The starting design is an 86-residue minibinder modelled against an RNase H type-1 domain-containing protein from Chloroflexota.

Target: MHLIIYADGASRGNPGPAAIGAVIKDEQQKELVKISQYIGERTNNQAEYQAVIAALKEAARLKAATVTLHLDSELVAKQLAGSYKVRNLFLFPLYKEAAELCKKFVNLSIVHVGHEGNTEAHALAGAALKKFAGPKG

Starting binder: QSARPTSTADKFTLILEEILKENEDLDPEDIQDNEAFVDKLIKALDEATDVTTKDGEKITLTKEDKKLFKSMLREYDEFSLDDEER

This is the structural model for those sequences.
């Protein structure tokens, strides 16, 4: 089974209130999983990694053989692809967990997309932020 | 519910934040200038029991958590050292 993932992390500030969004689809474009979750105070890069981790865990639970992972963070995409070294102590554990999850699949492709290519995941992260931090009473 | 760690790595990062807060001498920005940085961090981790995050979440460090997190810190240290030996 091949799964198509869009994942995004968002924060209000860096660090600040943060949330993750993801959508997982099959090859017929059926939405199998949506993730929209507030995660507390995080940096933007931490939130991006946590969105990837959450989505890959769901893909593994669904027993995907192959995955296409879309994200709009160039840093995270390059670090997971092995092109960019992870020097940040706080990102290294997240990178390690994401990388180990990637190994659970026969094949995983990482696609760096622009902001407009990740709109649904972005909206899911934004909705979680708005729900938790948004209403002013 | 809200603000709970989303993964083992997330749990580790939250714990690191609190450990570094309690050890003001250890600045991760100075890791290249402090050869014993990771060793000191491992020692502080081994002595920790419970950690309360900025969001008020209480995180209990199990024996299994400490074993895993110390292993990750040793791996990070080896990763950083290889760069410096070029």
């Amino acid at each position: 089974m091949h799964l198509i993932i869009y994942a995004d992390g968002a924060s209000r500030g860096n660090p600040g209130p943060a949330a993750i969004g993801a959508v997982i689809k099959d090859e017929q474009q059926k939405e199998l999983v949506k993730i929209s979750q507030y995660i507390g105070e995080r940096t933007n890069n931490q939130a991006e990694y946590q969105a990837v981790i959450a989505a890959l865990k769901e893909a593994a639970r669904l027993k995907a053989a192959t995955v296409t992972l879309h994200l709009d963070s160039e840093l995270v995409a390059k670090q997971l692809a092995g092109s960019y070294k992870v020097r940040n102590l706080f990102l290294f554990p997240l990178y390690k967990e994401a990388a180990e999850l990637c190994k659970k699949f026969v094949n995983l492709s990482i696609v760096h997309v622009g902001h407009e290519g990740n709109t649904e995941a972005h909206a899911l992260a934004g909705a979680a932020l708005k729900k938790f931090a948004g209403p002013k009473g | 519910q809200s603000a709970r760690p989303t993964s083992t790595a997330d749990k580790f990062t939250l714990i690191l934040e609190e450990i570094l807060k309690e050890n003001e001498d250890l600045d991760p920005e100075d890791i290249q200038d402090n050869e014993a940085f990771v060793d000191k961090l491992i020692k502080a981790l081994d002595e920790a029991t419970d950690v309360t995050t900025k969001d008020g979440e209480k995180i209990t460090l199990t024996k299994e958590d400490k074993k895993l997190f110390k292993s990750m810190l040793r791996e990070y240290d080896e990763f950083s050292l290889d760069d410096e030996e070029r």

The binder's first helix lies across the target's F90, P93 and L94, with binder D10 forming a salt bridge to target R42. Its third helix meets target F92 and the loop from K85 to L89. All structures and binding effects here are computed predictions, not measurements. Each mutant is made from the baseline, the best design so far, and compared with it.

## Mutant 1

Binder K54, in a loop, and E85, in the third helix, make no steady target contact. What do K54P and E85N do?

The modelled interaction gets weaker, and no reliable pose emerges. The contacts offer no explanation.

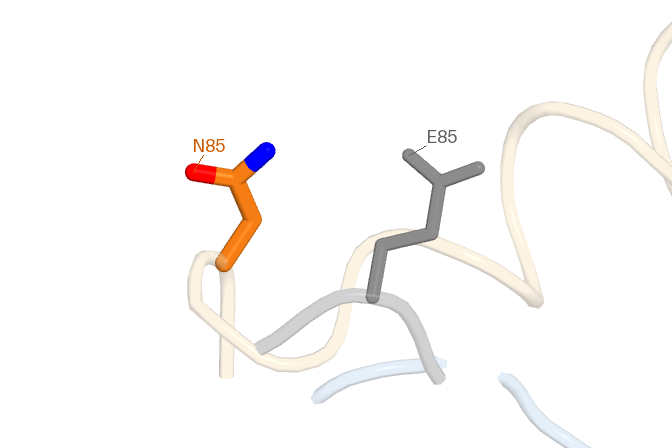
E85N, overlaid on the earlier pose with no target residue nearby, in a scheme where old side chains are gray, new ones orange and target residues blue. Throughout, dashed lines are the polar contacts of just the one model drawn; some don't hold up in repeat predictions, and the text doesn't count them.

## Mutant 2

Binder T6 touches target I39 and Q50, D10 bonds to target R42 and Q50, and D55 to the backbone of target E41. How do T6Y, D10Y and D55K fare?

The modelled interaction becomes much weaker, with the binder's placement uncertain. Two large rings may fit this polar patch poorly, and tyrosine cannot keep the salt bridge.

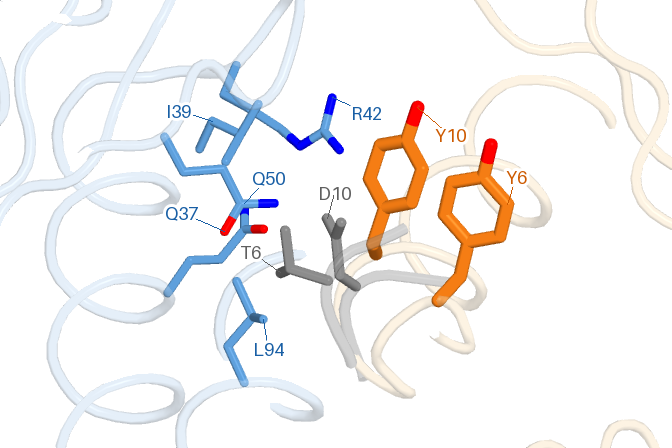
D10Y and T6Y overlaid on the earlier pose, near target I39, R42 and Q50.

## Mutant 3

Binder T13, in the first helix, rests against target F90, P93 and L94, while loop residues K54 and R86 have no steady contacts. What follows from T13N, K54P and R86Q?

The modelled interaction gets stronger, and all three enter the baseline. N13 touches target F90 and hydrogen-bonds to its backbone. That bond plausibly helps, though it is not tested alone. Binder D10 loses its bond to target Q50, and D55 leaves the like-charged target E41.

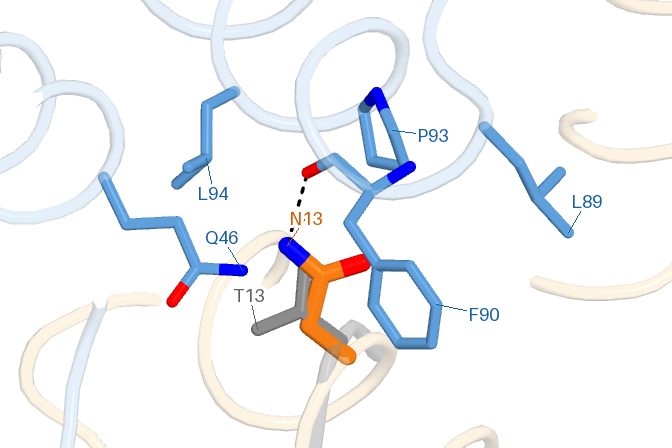
T13N beside target F90, P93 and L94.

## Mutant 4

Binder N13 now bonds to target F90, E17 grazes that residue, and P5 has no steady partner. What happens with P5L, N13Y and E17Y?

The modelled interaction weakens sharply, leaving no dependable pose. Tyrosine may be too bulky to replace the small amide against the target's backbone.

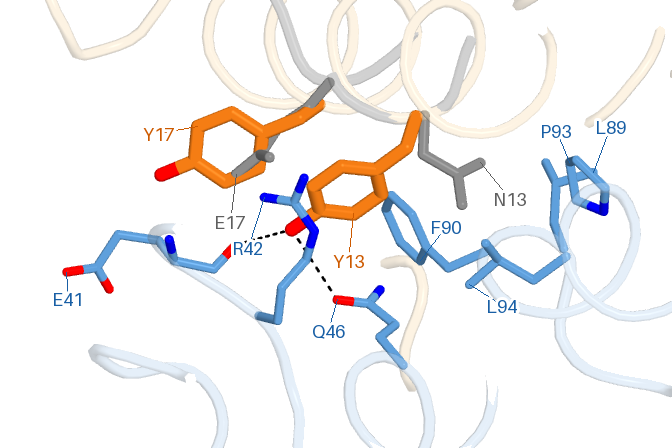
N13Y and E17Y near target R42, Q46 and F90.

## Mutant 5

Binder E75, in the third helix, touches target F92 and pairs with target K96. T6 contacts target I39 and Q50, and N13 target F90. What about T6H, N13F and E75W?

The result is a far weaker modelled interaction and an uncertain pose. Losing the side-chain bonds at 13 and 75 could contribute, as could crowding.

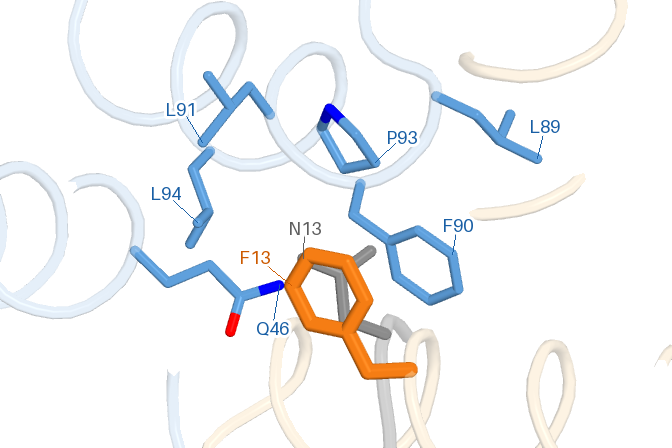
N13F overlaid on the earlier pose, near target F90, P93 and L94.

## Mutant 6

Starting from the same contacts with target F90, F92 and K96, how does N13F with E75A compare?

Again the modelled interaction is much weaker, with no trustworthy pose. Bulk at 75 cannot be the cause this time. All three mutants with a ring at 13 fare badly, which implicates that position, although each has other substitutions.

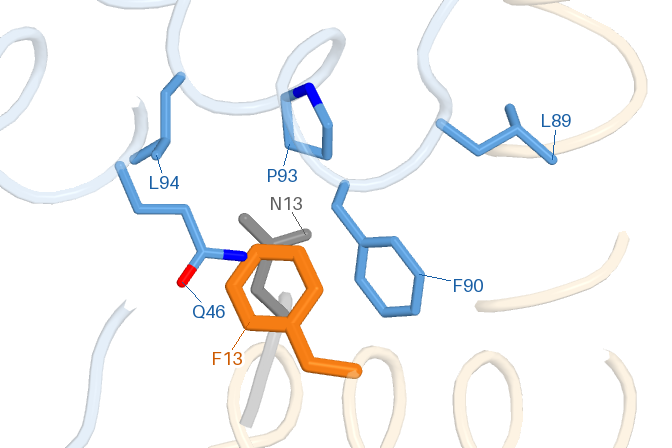
N13F among target Q46, F90 and L94.

## Mutant 7

Binder Q1 touches target F132, L20 lies against target F90, and D55 has no steady contact. What do Q1N, L20I and D55E change?

The modelled interaction holds about level, so the baseline stays. N1 loses its contact and I20 only brushes target F90, while E55 bonds to the backbone of target E41. Binder I31 replaces F37 against target L89. These gains and losses may cancel.

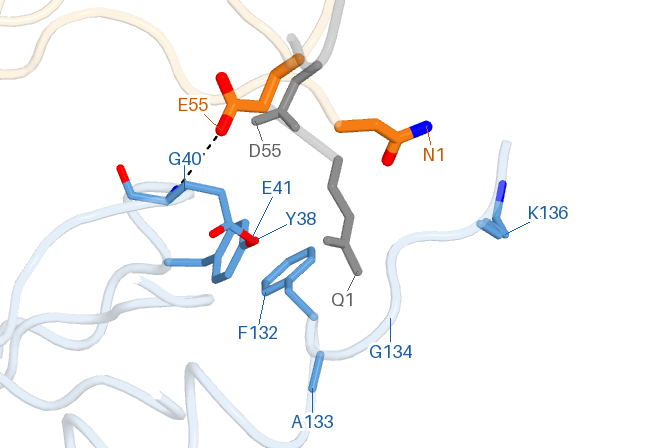
Q1N and D55E with target E41 and F132.

## Mutant 8

In the third helix, binder F79 contacts target K85, V86 and F92, and D82 grazes K85. D83 touches target K85 and pairs with R87. How do F79Y, D82S and D83I fare?

A stronger modelled interaction carries all three into the baseline. Y79 keeps its packing on target V86 and F92, and swaps a backbone bond to K85 for a hydrogen bond to the V86 backbone. S82 has no steady contact. I83 lies against target K85 and R87, whose long hydrocarbon stems may offer enough packing to offset the lost salt bridge.

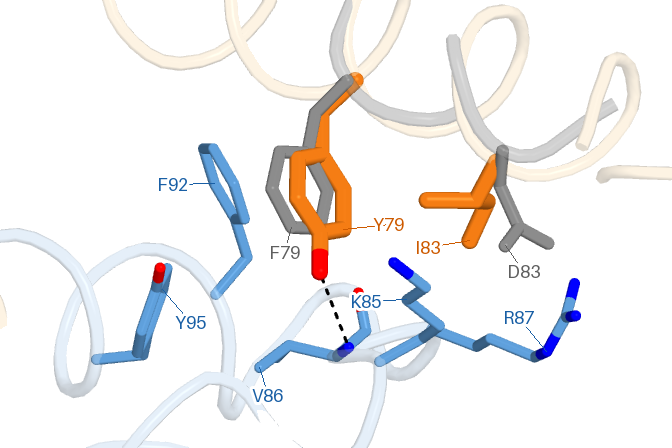
F79Y and D83I beside target K85, V86, R87 and F92.

## Mutant 9

Binder L16 touches target L89 and F90, and I15 has no steady contact. Y76 touches target L89 and F92 and bonds to the R87 backbone. What comes of I15V, L16V and Y76H?

The modelled interaction is essentially unchanged, and none is kept. H76 preserves tyrosine's contacts, so another polar ring seems acceptable. V16 loses target L89, but binder F12 picks it up.

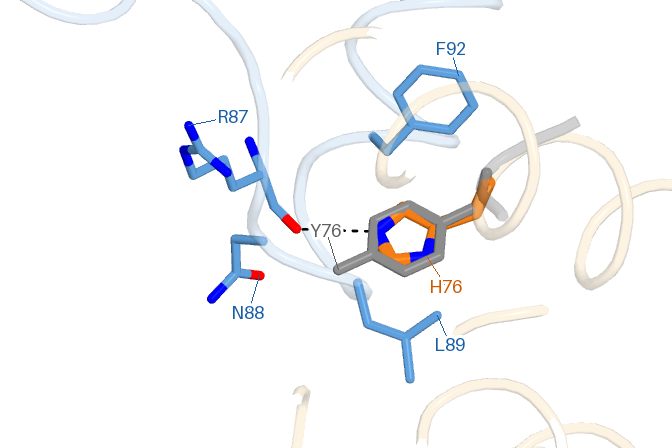
Y76H against target R87, L89 and F92.

## Mutant 10

Binder S2 brushes target Q37, while loop residues A3 and D25 lack steady contacts. What is the effect of S2N, A3S and D25E?

The modelled interaction weakens. N2 and S3 only skim the target strand around I39, and binder L14 loses its packing on target R42. These small shifts give no clear cause.

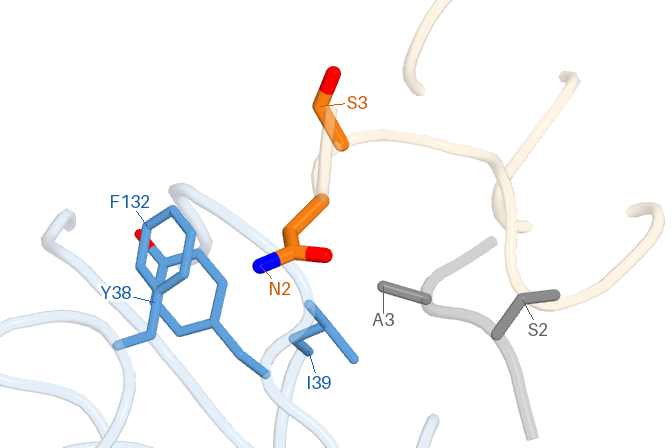
S2N and A3S near target Y38 and I39, with the old binder overlaid on the new pose.

## Mutant 11

Binder A3 has no steady partner, T8 grazes target E97, and I83 rests on target K85 and R87. What do A3L, T8R and I83E do?

Despite new contacts, the modelled interaction gets weaker. L3 touches target Y38 and G40, R8's backbone bonds to target E97, and E83 pairs with target K85. Lost packing on target R87 and R42 may outweigh these.

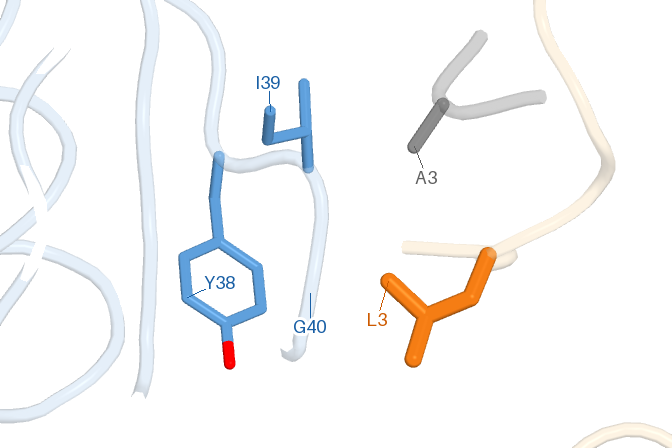
A3L near target Y38, I39 and G40, with the old binder overlaid on the new pose.

## Mutant 12

Binder T6 now grazes target K57, while D10 pairs with target R42 and touches Q50. How do T6W and D10N compare?

They give a much weaker modelled interaction. W6 finds no steady contact, and N10 bonds to target Q50 but loses the salt bridge. As in mutant 2, the missing charge is a likely cause, but both mutants also enlarge position 6.

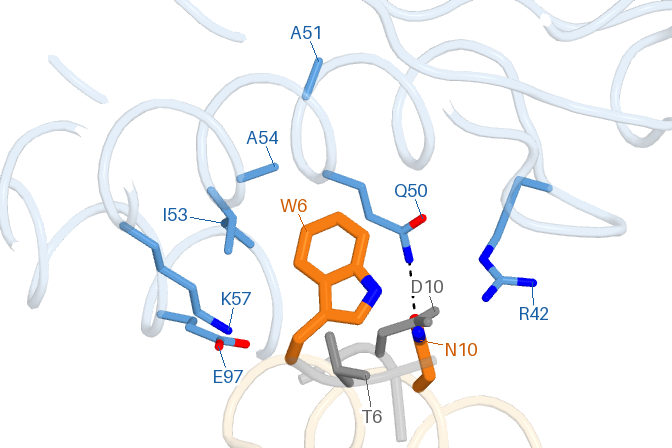
D10N and T6W near target R42, Q50 and K57.

## Mutant 13

Neither binder D30, in a loop, nor S80, in the third helix, has a steady contact. What happens with D30K and S80Q?

The modelled interaction strengthens, and both join the baseline. K30 stays clear of the target, while the longer Q80 bonds to the backbone of target V86, probably helping to secure that loop. Binder L14 loses its packing on target R42 here too, so that loss alone is unlikely to explain earlier setbacks.

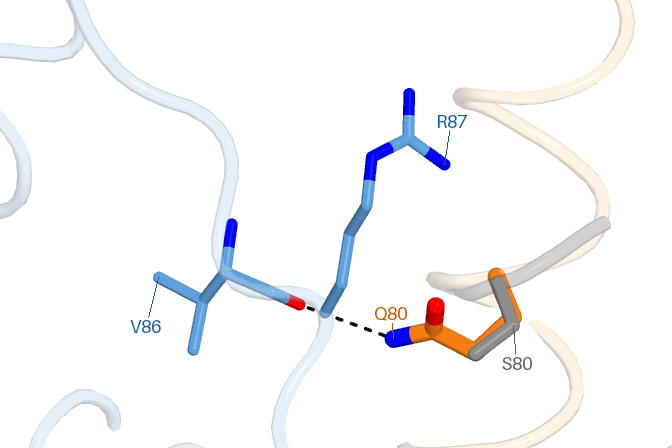
S80Q beside target V86 and R87.

## Mutant 14

Binder F12 rests on target P93, while E17 and L73 brush target F90 and L89, respectively. What follows from F12Q, E17W and L73E?

The modelled interaction turns far weaker. W17 reaches target P15 and F90, but Q12 only grazes P93 and E73 loses contact. Binder N13 shifts toward target Q46 and L94, and T6 loses target I39 and Q50. Replacing two hydrophobic residues may unsettle the binder's core, or tryptophan may displace the first helix.

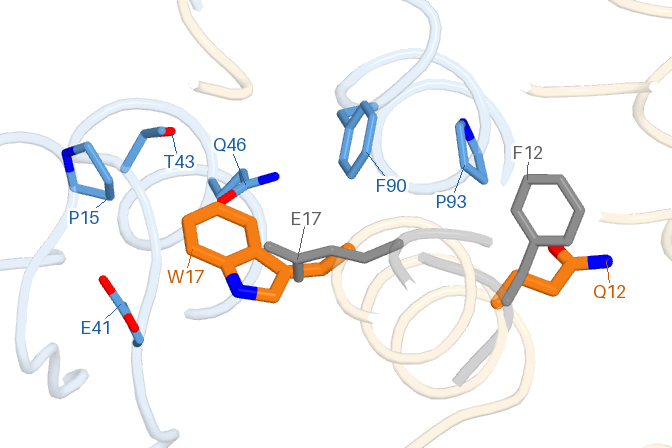
E17W and F12Q with target P15, F90 and P93.

## Mutant 15

Binder L14 just reaches target R42, and E85 has no steady contact. How do L14I and E85N fare?

The modelled interaction gets stronger, and both are kept. I14 sits against target R42, perhaps because its branched shape suits the arginine's stem. N85 makes no steady contact. E85N and K54P, unfavorable together in mutant 1, are now both in the baseline, so their effects may depend on context.

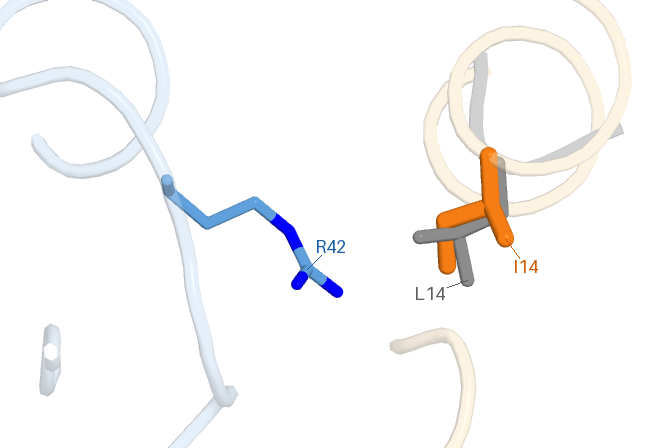
L14I beside target R42.

## Mutant 16

Binder R4 brushes target R42, Q80 bonds to the backbone of target V86, and I83 touches target K85 and R87. What do R4M, Q80E and I83F do?

The modelled interaction becomes much weaker. M4 still grazes target R42. E80 trades the backbone bond for salt bridges to target K85 and R87, F83 keeps only K85, and binder M72 loses target F92. Exposed charge pairs may be poor compensation for close fit.

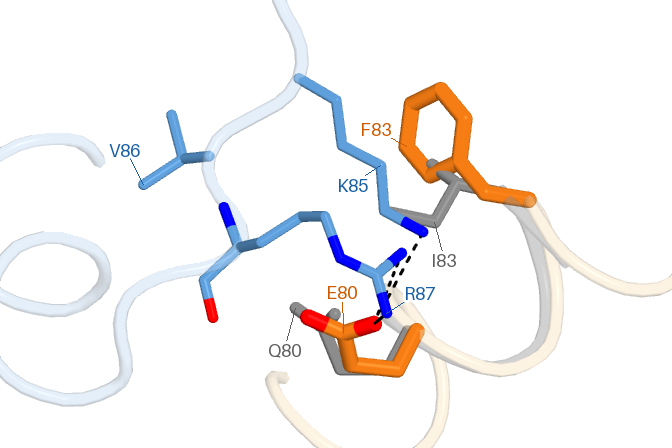
Q80E and I83F with target K85, V86 and R87.

## What this target wants

The best design is mutant 15, with a confidently predicted interface and a far stronger modelled interaction than the start. It carries T13N, L14I, D30K, K54P, F79Y, S80Q, D82S, D83I, E85N and R86Q.

Final binder: QSARPTSTADKFNIILEEILKENEDLDPEKIQDNEAFVDKLIKALDEATDVTTPDGEKITLTKEDKKLFKSMLREYDEYQLSIENQ

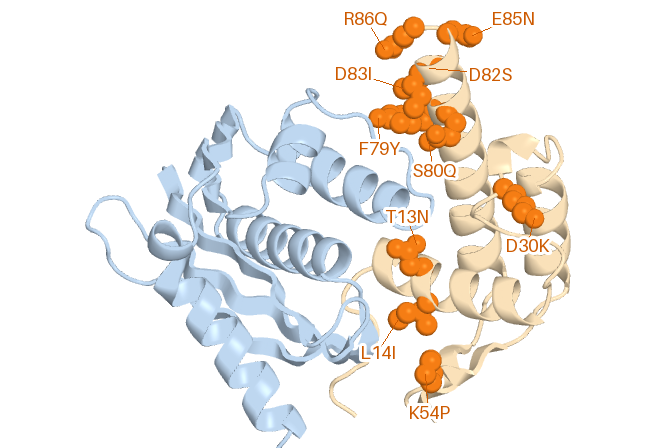
The final complex, with the target pale blue, the binder pale orange and substituted side chains as orange spheres.

The predictions favor hydrophobic cover for the target's L89, F90, F92 and P93, supplied chiefly by binder F12, L16, L20, M72, Y76 and Y79. They also favor neutral hydrogen-bonding side chains that reach the target's backbone: N13 to F90, Y76 or H76 to R87, and Y79 and Q80 to V86. Target R42 appears to suit an acid at binder position 10 with isoleucine at 14, while target K85 and R87 suit isoleucine at 83.

The predictions argue against rings at binder positions 6, 13 and 17, removing the charge at 10, making 12 and 73 polar, and trading the contacts at 80 and 83 for salt bridges. Every mutant combines substitutions, so each of these preferences remains an inference.